The starting design was a helical minibinder of 63 residues that lay against a YceI family protein from Phyllobacteriaceae, mainly through its third helix. All structures and binding outcomes described here were computed, and none was measured experimentally.

Target sequence: MKMRTAFVAALLLFLASPRAVAAPSLSEAAGSYVIVPSQSVLAFAVPAVSGPGIKGRFARFEGTVDIPADSVEAARLTITIYPESVTTGQKRVDDFLKSDAVFDTRNERAIVFRSARVHRTGEDVATIEGNLTARGRTFRETFRARLADSRRGSLRFHVQGKVFRSRYGMDVGTPIYSNVVDFDMDLSVRRR

Starting binder sequence: NDKEHIKFFKKAIKTYKDLKPLIEFFESEKEKVEKEGDDSPKAVAFELMLSALIFALKEKAAQ

This is the structural model for those sequences.
């Protein structure tokens, strides 16, 4: 009886002990990767003066991430987004976003980000500067990427950034709807 | 001109003692746009603007 009680208590203490899982490190993420769209979420939001604003995601995209063995800051990534795949859960809003008032998907079939500079700011965090092309216009944009999971052959990144949409000719609804687009993305990549 | 519309709206809110009639007016305008079924970019943009303004008025009225 006492030995069973002590064993259960010891087991419960072992299970209750916090065991830190080592945070993934960008130093160990070297490789060539492709984005896995089915395991990824490319979400955005446009805040309004009040209420939920416009929230959506892109269902079709592709890209690559190359991380050299000896330098995270030499990493290169390219992401191509197909804005015809936009969904907000409301067909009228989706069609509006695809129109020439916003993405102009009939004439501008792709949104492309190409990295130019990667700056590591922590063990699992980097800022990524690159050229974003949307609606036929190209500007430098910056995103913050955090390595959220690292497994044999795959990585998961949480990526955030803010983009001023007016510079791309997408200023409809300003200022009732913000000029700032908030990107919040979960990108899964696999080794190629 | 979107800036003139915002300025007018802010002034109207300041002068109203009861926002309910203004809310009902904008809700009626939104319903008209929805019933017309006009899917043009202008009509959808106007509907989205009305939605955000109605939400703002309801939040103000609840204070």
């Amino acid at each position: 009886m006492k030995m069973r009680t002590a064993f259960v208590a010891a087991l419960l203490l072992f299970l209750a002990s916090p065991r830190a899982v080592a945070a993934p490190s960008l130093s160990e993420a070297a490789g060539s990767y492709v984005i896995v769209p089915s395991q990824s979420v490319l979400a955005f939001a446009v805040p309004a003066v009040s209420g939920p604003g416009i929230k959506g995601r892109f269902a079709r995209f592709e890209g690559t991430v190359d991380i050299p063995a000896d330098s995270v800051e030499a990493a290169r990534l390219t992401i191509t987004i197909y804005p015809e795949s936009v969904t907000t859960g409301q067909k009228r809003v989706d069609d509006f976003l695809k129109s020439d008032a916003v993405f102009d998907t009939r004439n501008e079939r792709a949104i492309v980000f190409r990295s130019a500079r990667v700056h590591r700011t922590g063990e699992d965090v980097a800022t990524i500067e690159g050229n974003l092309t949307a609606r036929g216009r190209t500007f430098r944009e910056t995103f913050r990427a955090r390595l959220a999971d690292s497994r044999r052959g795959s990585l998961r990144f949480h990526v955030q950034g803010k983009v001023f949409r007016s510079r791309y000719g997408m200023d409809v609804g300003t200022p009732i709807y913000s000029n700032v687009v908030d990107f919040d993305m979960d990108l899964s990549v696999r080794r190629r | 001109n979107d800036k003139e519309h915002i300025k007018f709206f802010k002034k109207a809110i300041k002068t109203y003692k009861d926002l309910k009639p203004l809310i009902e007016f904008f809700e009626s305008e939104k319903e008209k746009v929805e019933k017309e079924g006009d899917d043009s970019p202008k009509a959808v943009a106007f509907e989205l603007m009305l939605s955000a303004l109605i939400f703002a008025l309801k939040e103000k009225a609840a204070q």

At the beginning of helix 3, binder P41, V44, A45 and L48 gathered around F96 on a target helix, while binder D38, D39 and E47 made polar contacts with target R92. Further along, binder L48 and A52 met target Y177, and binder M49 and L53 met target I176 in the same loop. At the far end, binder F55 and E59 engaged another target loop around S50.

Trial 1 combined D2Q, V44A and F55Y and gave a predicted loss in affinity relative to the start. Binder D2 had grazed target T174 and P175, V44 had rested on target F96, and F55 had covered target S50, G51 and P52. The variant could not be placed reliably. Less nonpolar surface against F96 was one possible cause, but no substitution was tested alone.

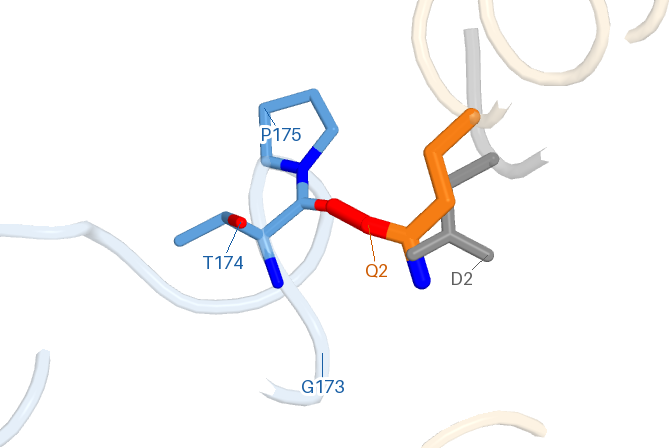
D2Q is shown near target G173, T174 and P175, with the old side chain gray, the new one orange and target residues blue. Each close-up shows one of several predicted models, with close polar atoms joined by dashes; a bond that most other predictions lack is treated as absent in the text.

In trial 2, the prediction for L53I with A56S was impaired binding. Binder L53 had lain against target I176, and A56 had only brushed target S50. No dependable pose emerged. Both new residues favor helices less than those they replaced, which may have unsettled helix 3.

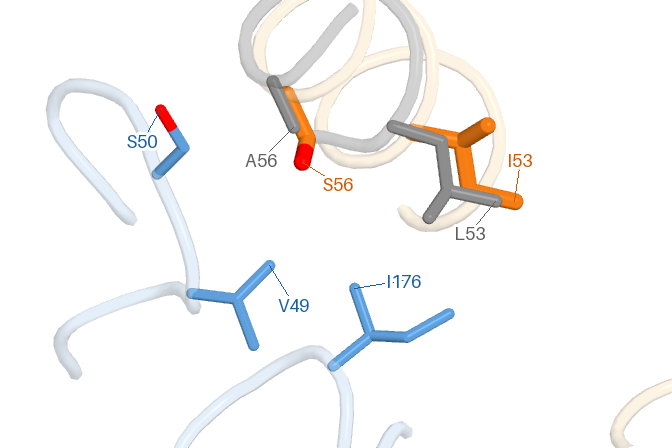
A56S and L53I are shown with target V49, S50 and I176.

In trial 3, L48F and F55L made the modelled binder less sticky toward the target. Binder L48 had bridged target F96 and Y177, with a backbone hydrogen bond to the latter. The new arrangement was uncertain. A rigid ring may have crowded that site, or leucine at 55 may have covered the target's S50 loop less well than a flat ring.

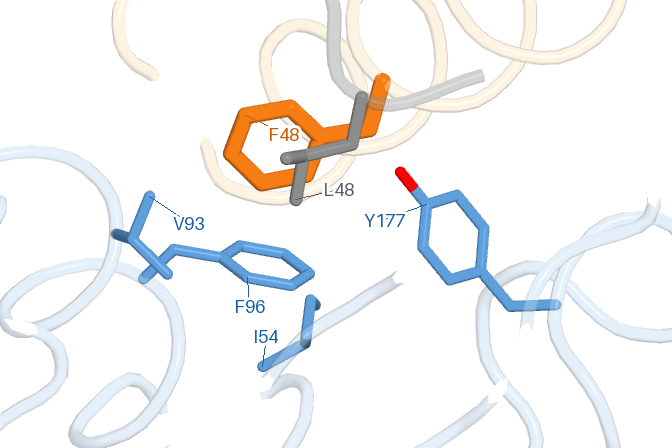
L48F is shown with target I54, V93, F96 and Y177.

After D2H, D39L and A45W in trial 4, predicted affinity fell below that of the starting design. The substitutions removed the carboxylate that paired with target R92 and put a bulky ring where alanine had met target F96. Either could have contributed, but there was no trustworthy pose to inspect.

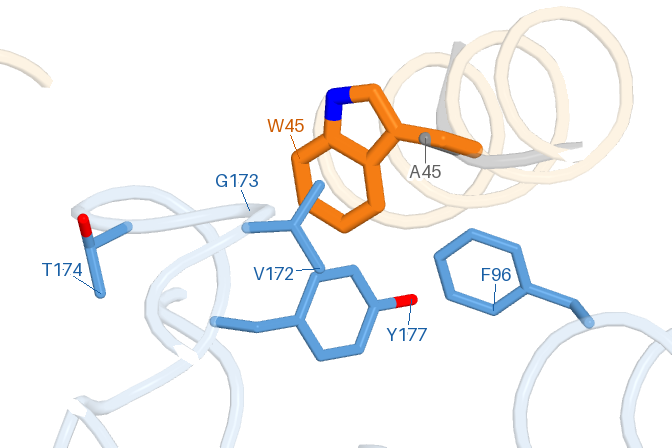
A45W is shown with target F96, V172, G173, T174 and Y177.

For E47N, L48I and F55Y in trial 5, the calculation indicated impaired binding. Asparagine could not preserve the salt bridge from binder E47 to target R92, and isoleucine changed the shape presented to target F96 and Y177. With the pose unresolved, these remained possible explanations only.

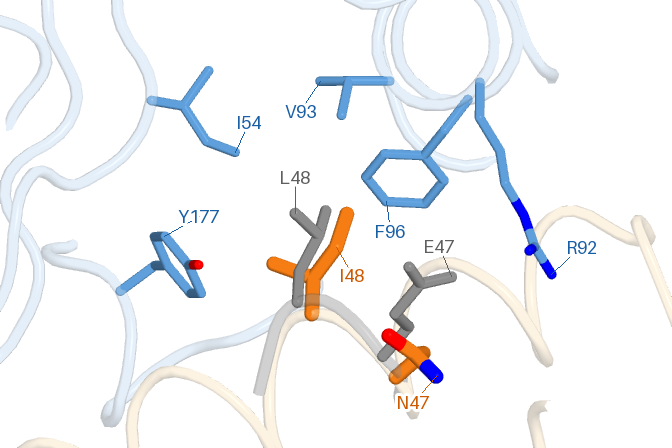
L48I and E47N are shown with target I54, R92, V93, F96 and Y177.

Trial 6 tested D39S alone, which left the binder about as sticky as before in the prediction. This loop residue exchanged its salt bridge with target R92 for a hydrogen bond, suggesting that a neutral polar partner sufficed there. The substitution was not retained.

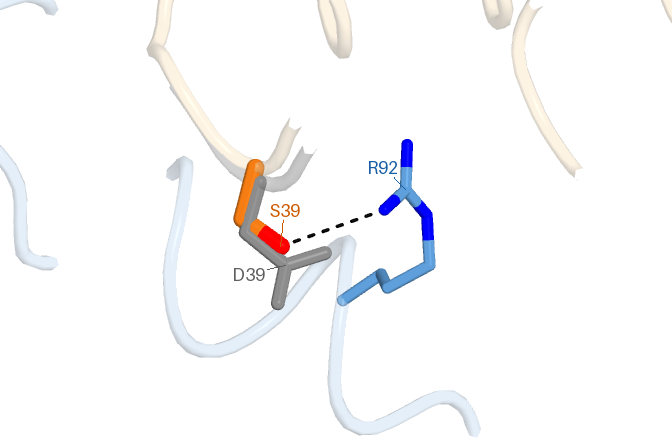
D39S is shown with target R92.

Trial 7 paired D2E with A52S and produced a computed loss in affinity. The first lengthened an acidic side chain at the edge of the interface, and the second added a hydroxyl where the binder met target Y177. Burying that hydroxyl may have been costly, although no reliable structure was available to support this.

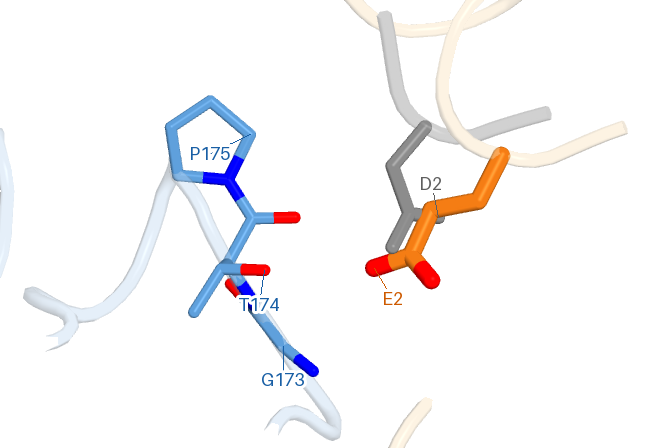
D2E is shown with target G173, T174 and P175.

In trial 8, D39L and E59F were predicted to impair binding. Binder D39 had paired with target R92, and E59 had hydrogen bonded to target S50. The variant's position was uncertain, but neither nonpolar side chain could have reproduced those interactions at opposite ends of the interface.

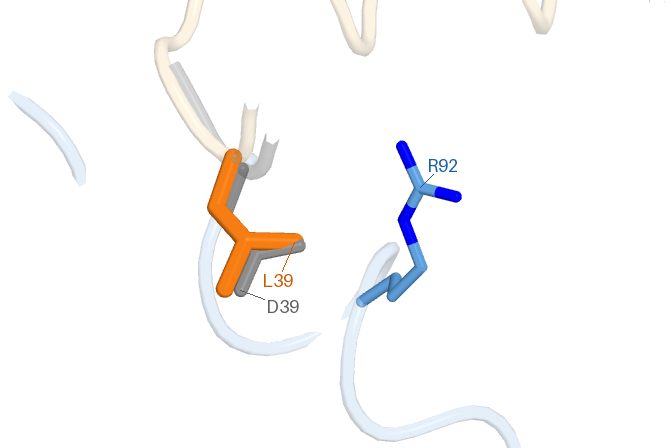
D39L is shown with target R92.

In trial 9, I6L rendered the modelled binder neither appreciably more nor less sticky. This helix 1 residue traded a glancing contact with target P175 for an equally light one with target V49, consistent with little change in buried surface. The starting design remained the best design so far.

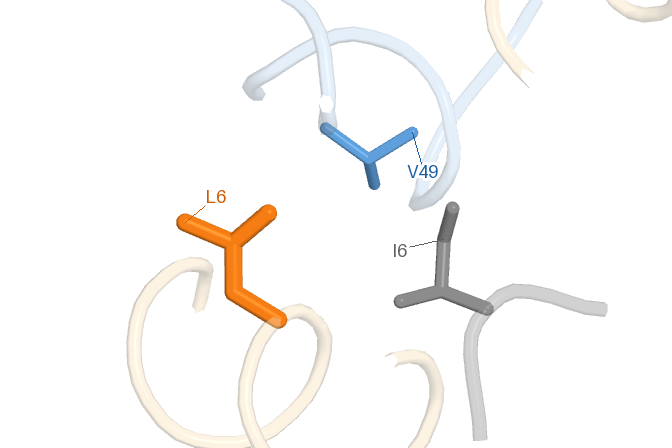
I6L is shown with target V49, the old binder being laid onto the new pose.

After A56L in trial 10, the binder showed a large gain in predicted affinity. Alanine had scarcely reached target S50, whereas leucine packed against it, and binder D2 also settled against target P175. The longer nonpolar side chain probably filled space between helix 3 and the target loop. A56L was carried forward.

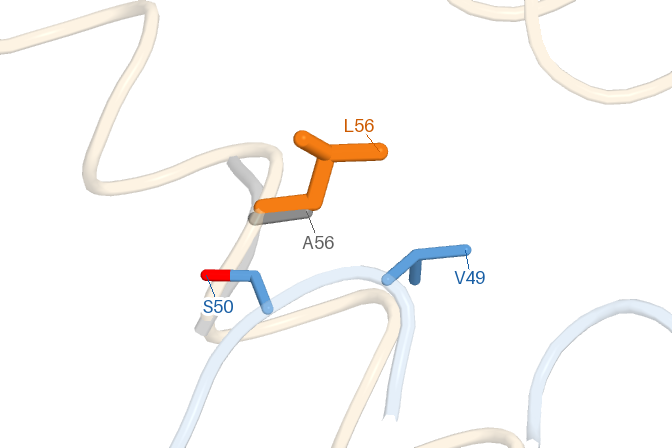
A56L is shown with target V49 and S50.

Trial 11 added H5L, F46Y and M49E, and the computed result was improved binding over the best design so far. Binder H5 had made no lasting target contact, but L5 reached target I176. Binder position 46 stayed off the interface, and E49 lay against target G173 and I176 as methionine had, presumably through its methylene groups. Binder D2 and I6 lost their packing with target P175. The new hydrophobic contact at position 5 was a plausible source of the gain, though it was not isolated. All three substitutions were kept.

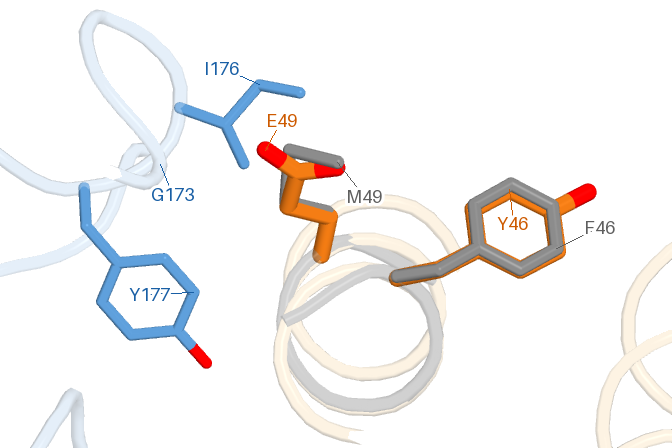
M49E and F46Y are shown with target G173, I176 and Y177.

In trial 12, A45W alone made the binder far less sticky in the prediction. Alanine had touched only target F96, while tryptophan also reached target V172, G173 and Y177, and binder E49 lost contact with target G173. The broader contacts did not explain the decline, but the ring may have been too large to fit without strain.

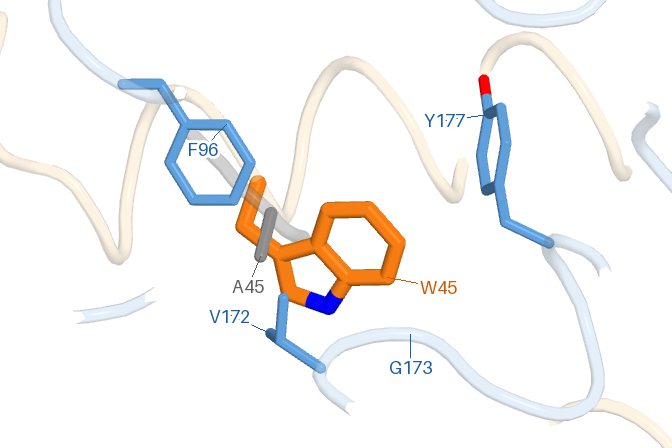
A45W is shown with target F96, V172, G173 and Y177.

Trial 13 introduced L48I and E49R, with a large predicted loss in affinity relative to the best design so far. Binder L48 had contacted target F96 and Y177, and E49 had contacted target G173 and I176; the variant had no credible pose. Both trials containing L48I fared worse, suggesting that branching near the backbone fitted poorly there, although the charge reversal at 49 could also have been responsible here.

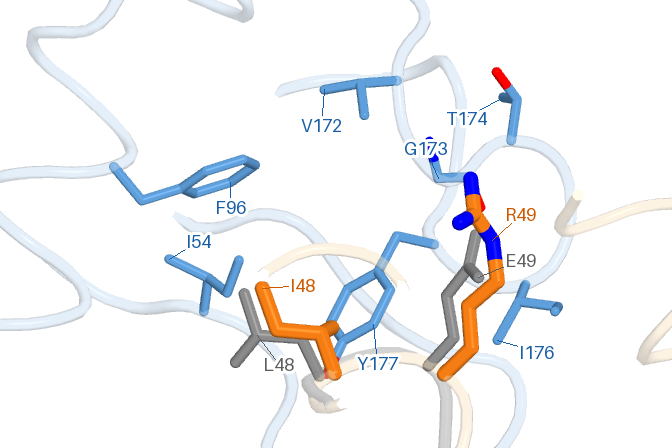
L48I and E49R are shown with target I54, F96, G173, I176 and Y177 among others, the variant being laid onto the earlier design's pose.

For K14E and A45L in trial 14, the prediction was improved binding. Binder position 14 had no persistent target contact before or after, and L45 kept alanine's contact with target F96. Binder D2 gained a hydrogen bond to the backbone of target G173, while binder E49 lost its packing there. Leucine may have covered F96 more fully without the bulk of tryptophan, though an indirect effect of K14E could not be excluded. Both were carried forward.

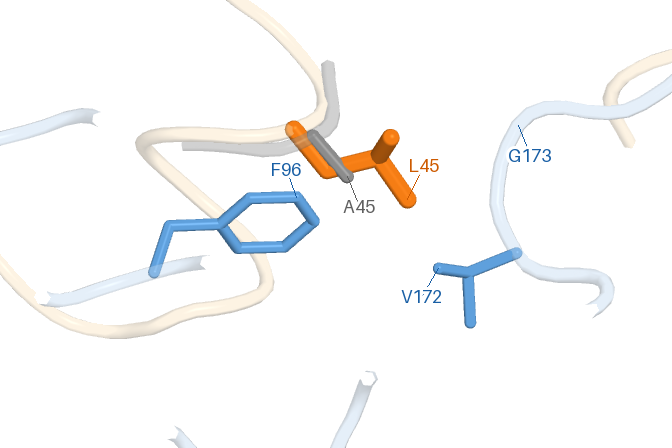
A45L is shown with target F96, V172 and G173.

In trial 15, P41F and L45T left the modelled binder far less sticky than the best design so far. Binder F41 still met target F96 but exchanged target S99 for A101. Binder T45 only skimmed target F96, V172 and G173, and the hydrogen bond from binder D2 disappeared. Looser packing on F96 was a likely contributor, as was removing a proline suited to the beginning of a helix.

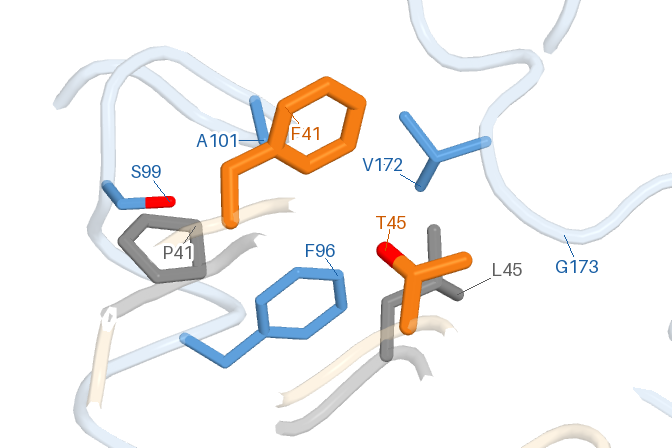
P41F and L45T are shown with target F96, S99, A101, V172 and G173.

The best design overall came from trial 14 and carried H5L, K14E, A45L, F46Y, M49E and A56L. It was predicted to bind far better than the start, with a confidently modelled interface.

Final binder sequence: NDKELIKFFKKAIETYKDLKPLIEFFESEKEKVEKEGDDSPKAVLYELELSALIFLLKEKAAQ

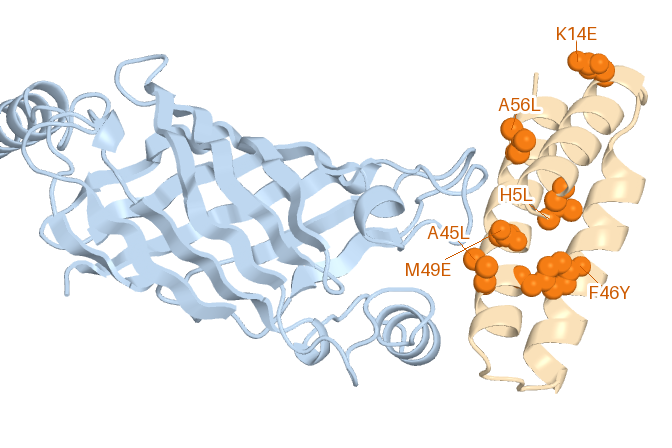
The whole final complex is shown with the target pale blue, the binder pale orange and side chains that differ from the start as orange spheres.

Taken together, the predictions favored a helix presenting small to medium nonpolar side chains to target F96 and Y177, namely binder P41, V44, L45, L48 and A52. At the target's S50 loop, they favored phenylalanine at binder position 55, a hydrogen bonding partner at 59 and leucine at 56, the only gain traced to a single substitution. Target I176 was covered by binder L5, I6, E49 and L53. Target R92 was met by acidic side chains at binder positions 39 and 47, although serine served about as well at 39.

The clearest thing to avoid was tryptophan at binder position 45, despite its wider reach. On the less direct evidence of combined substitutions, the predictions also disfavored reshaping binder L48 or F55, replacing P41, putting hydroxyl groups at 45 or 52, and turning the polar residues at 39 and 59 nonpolar.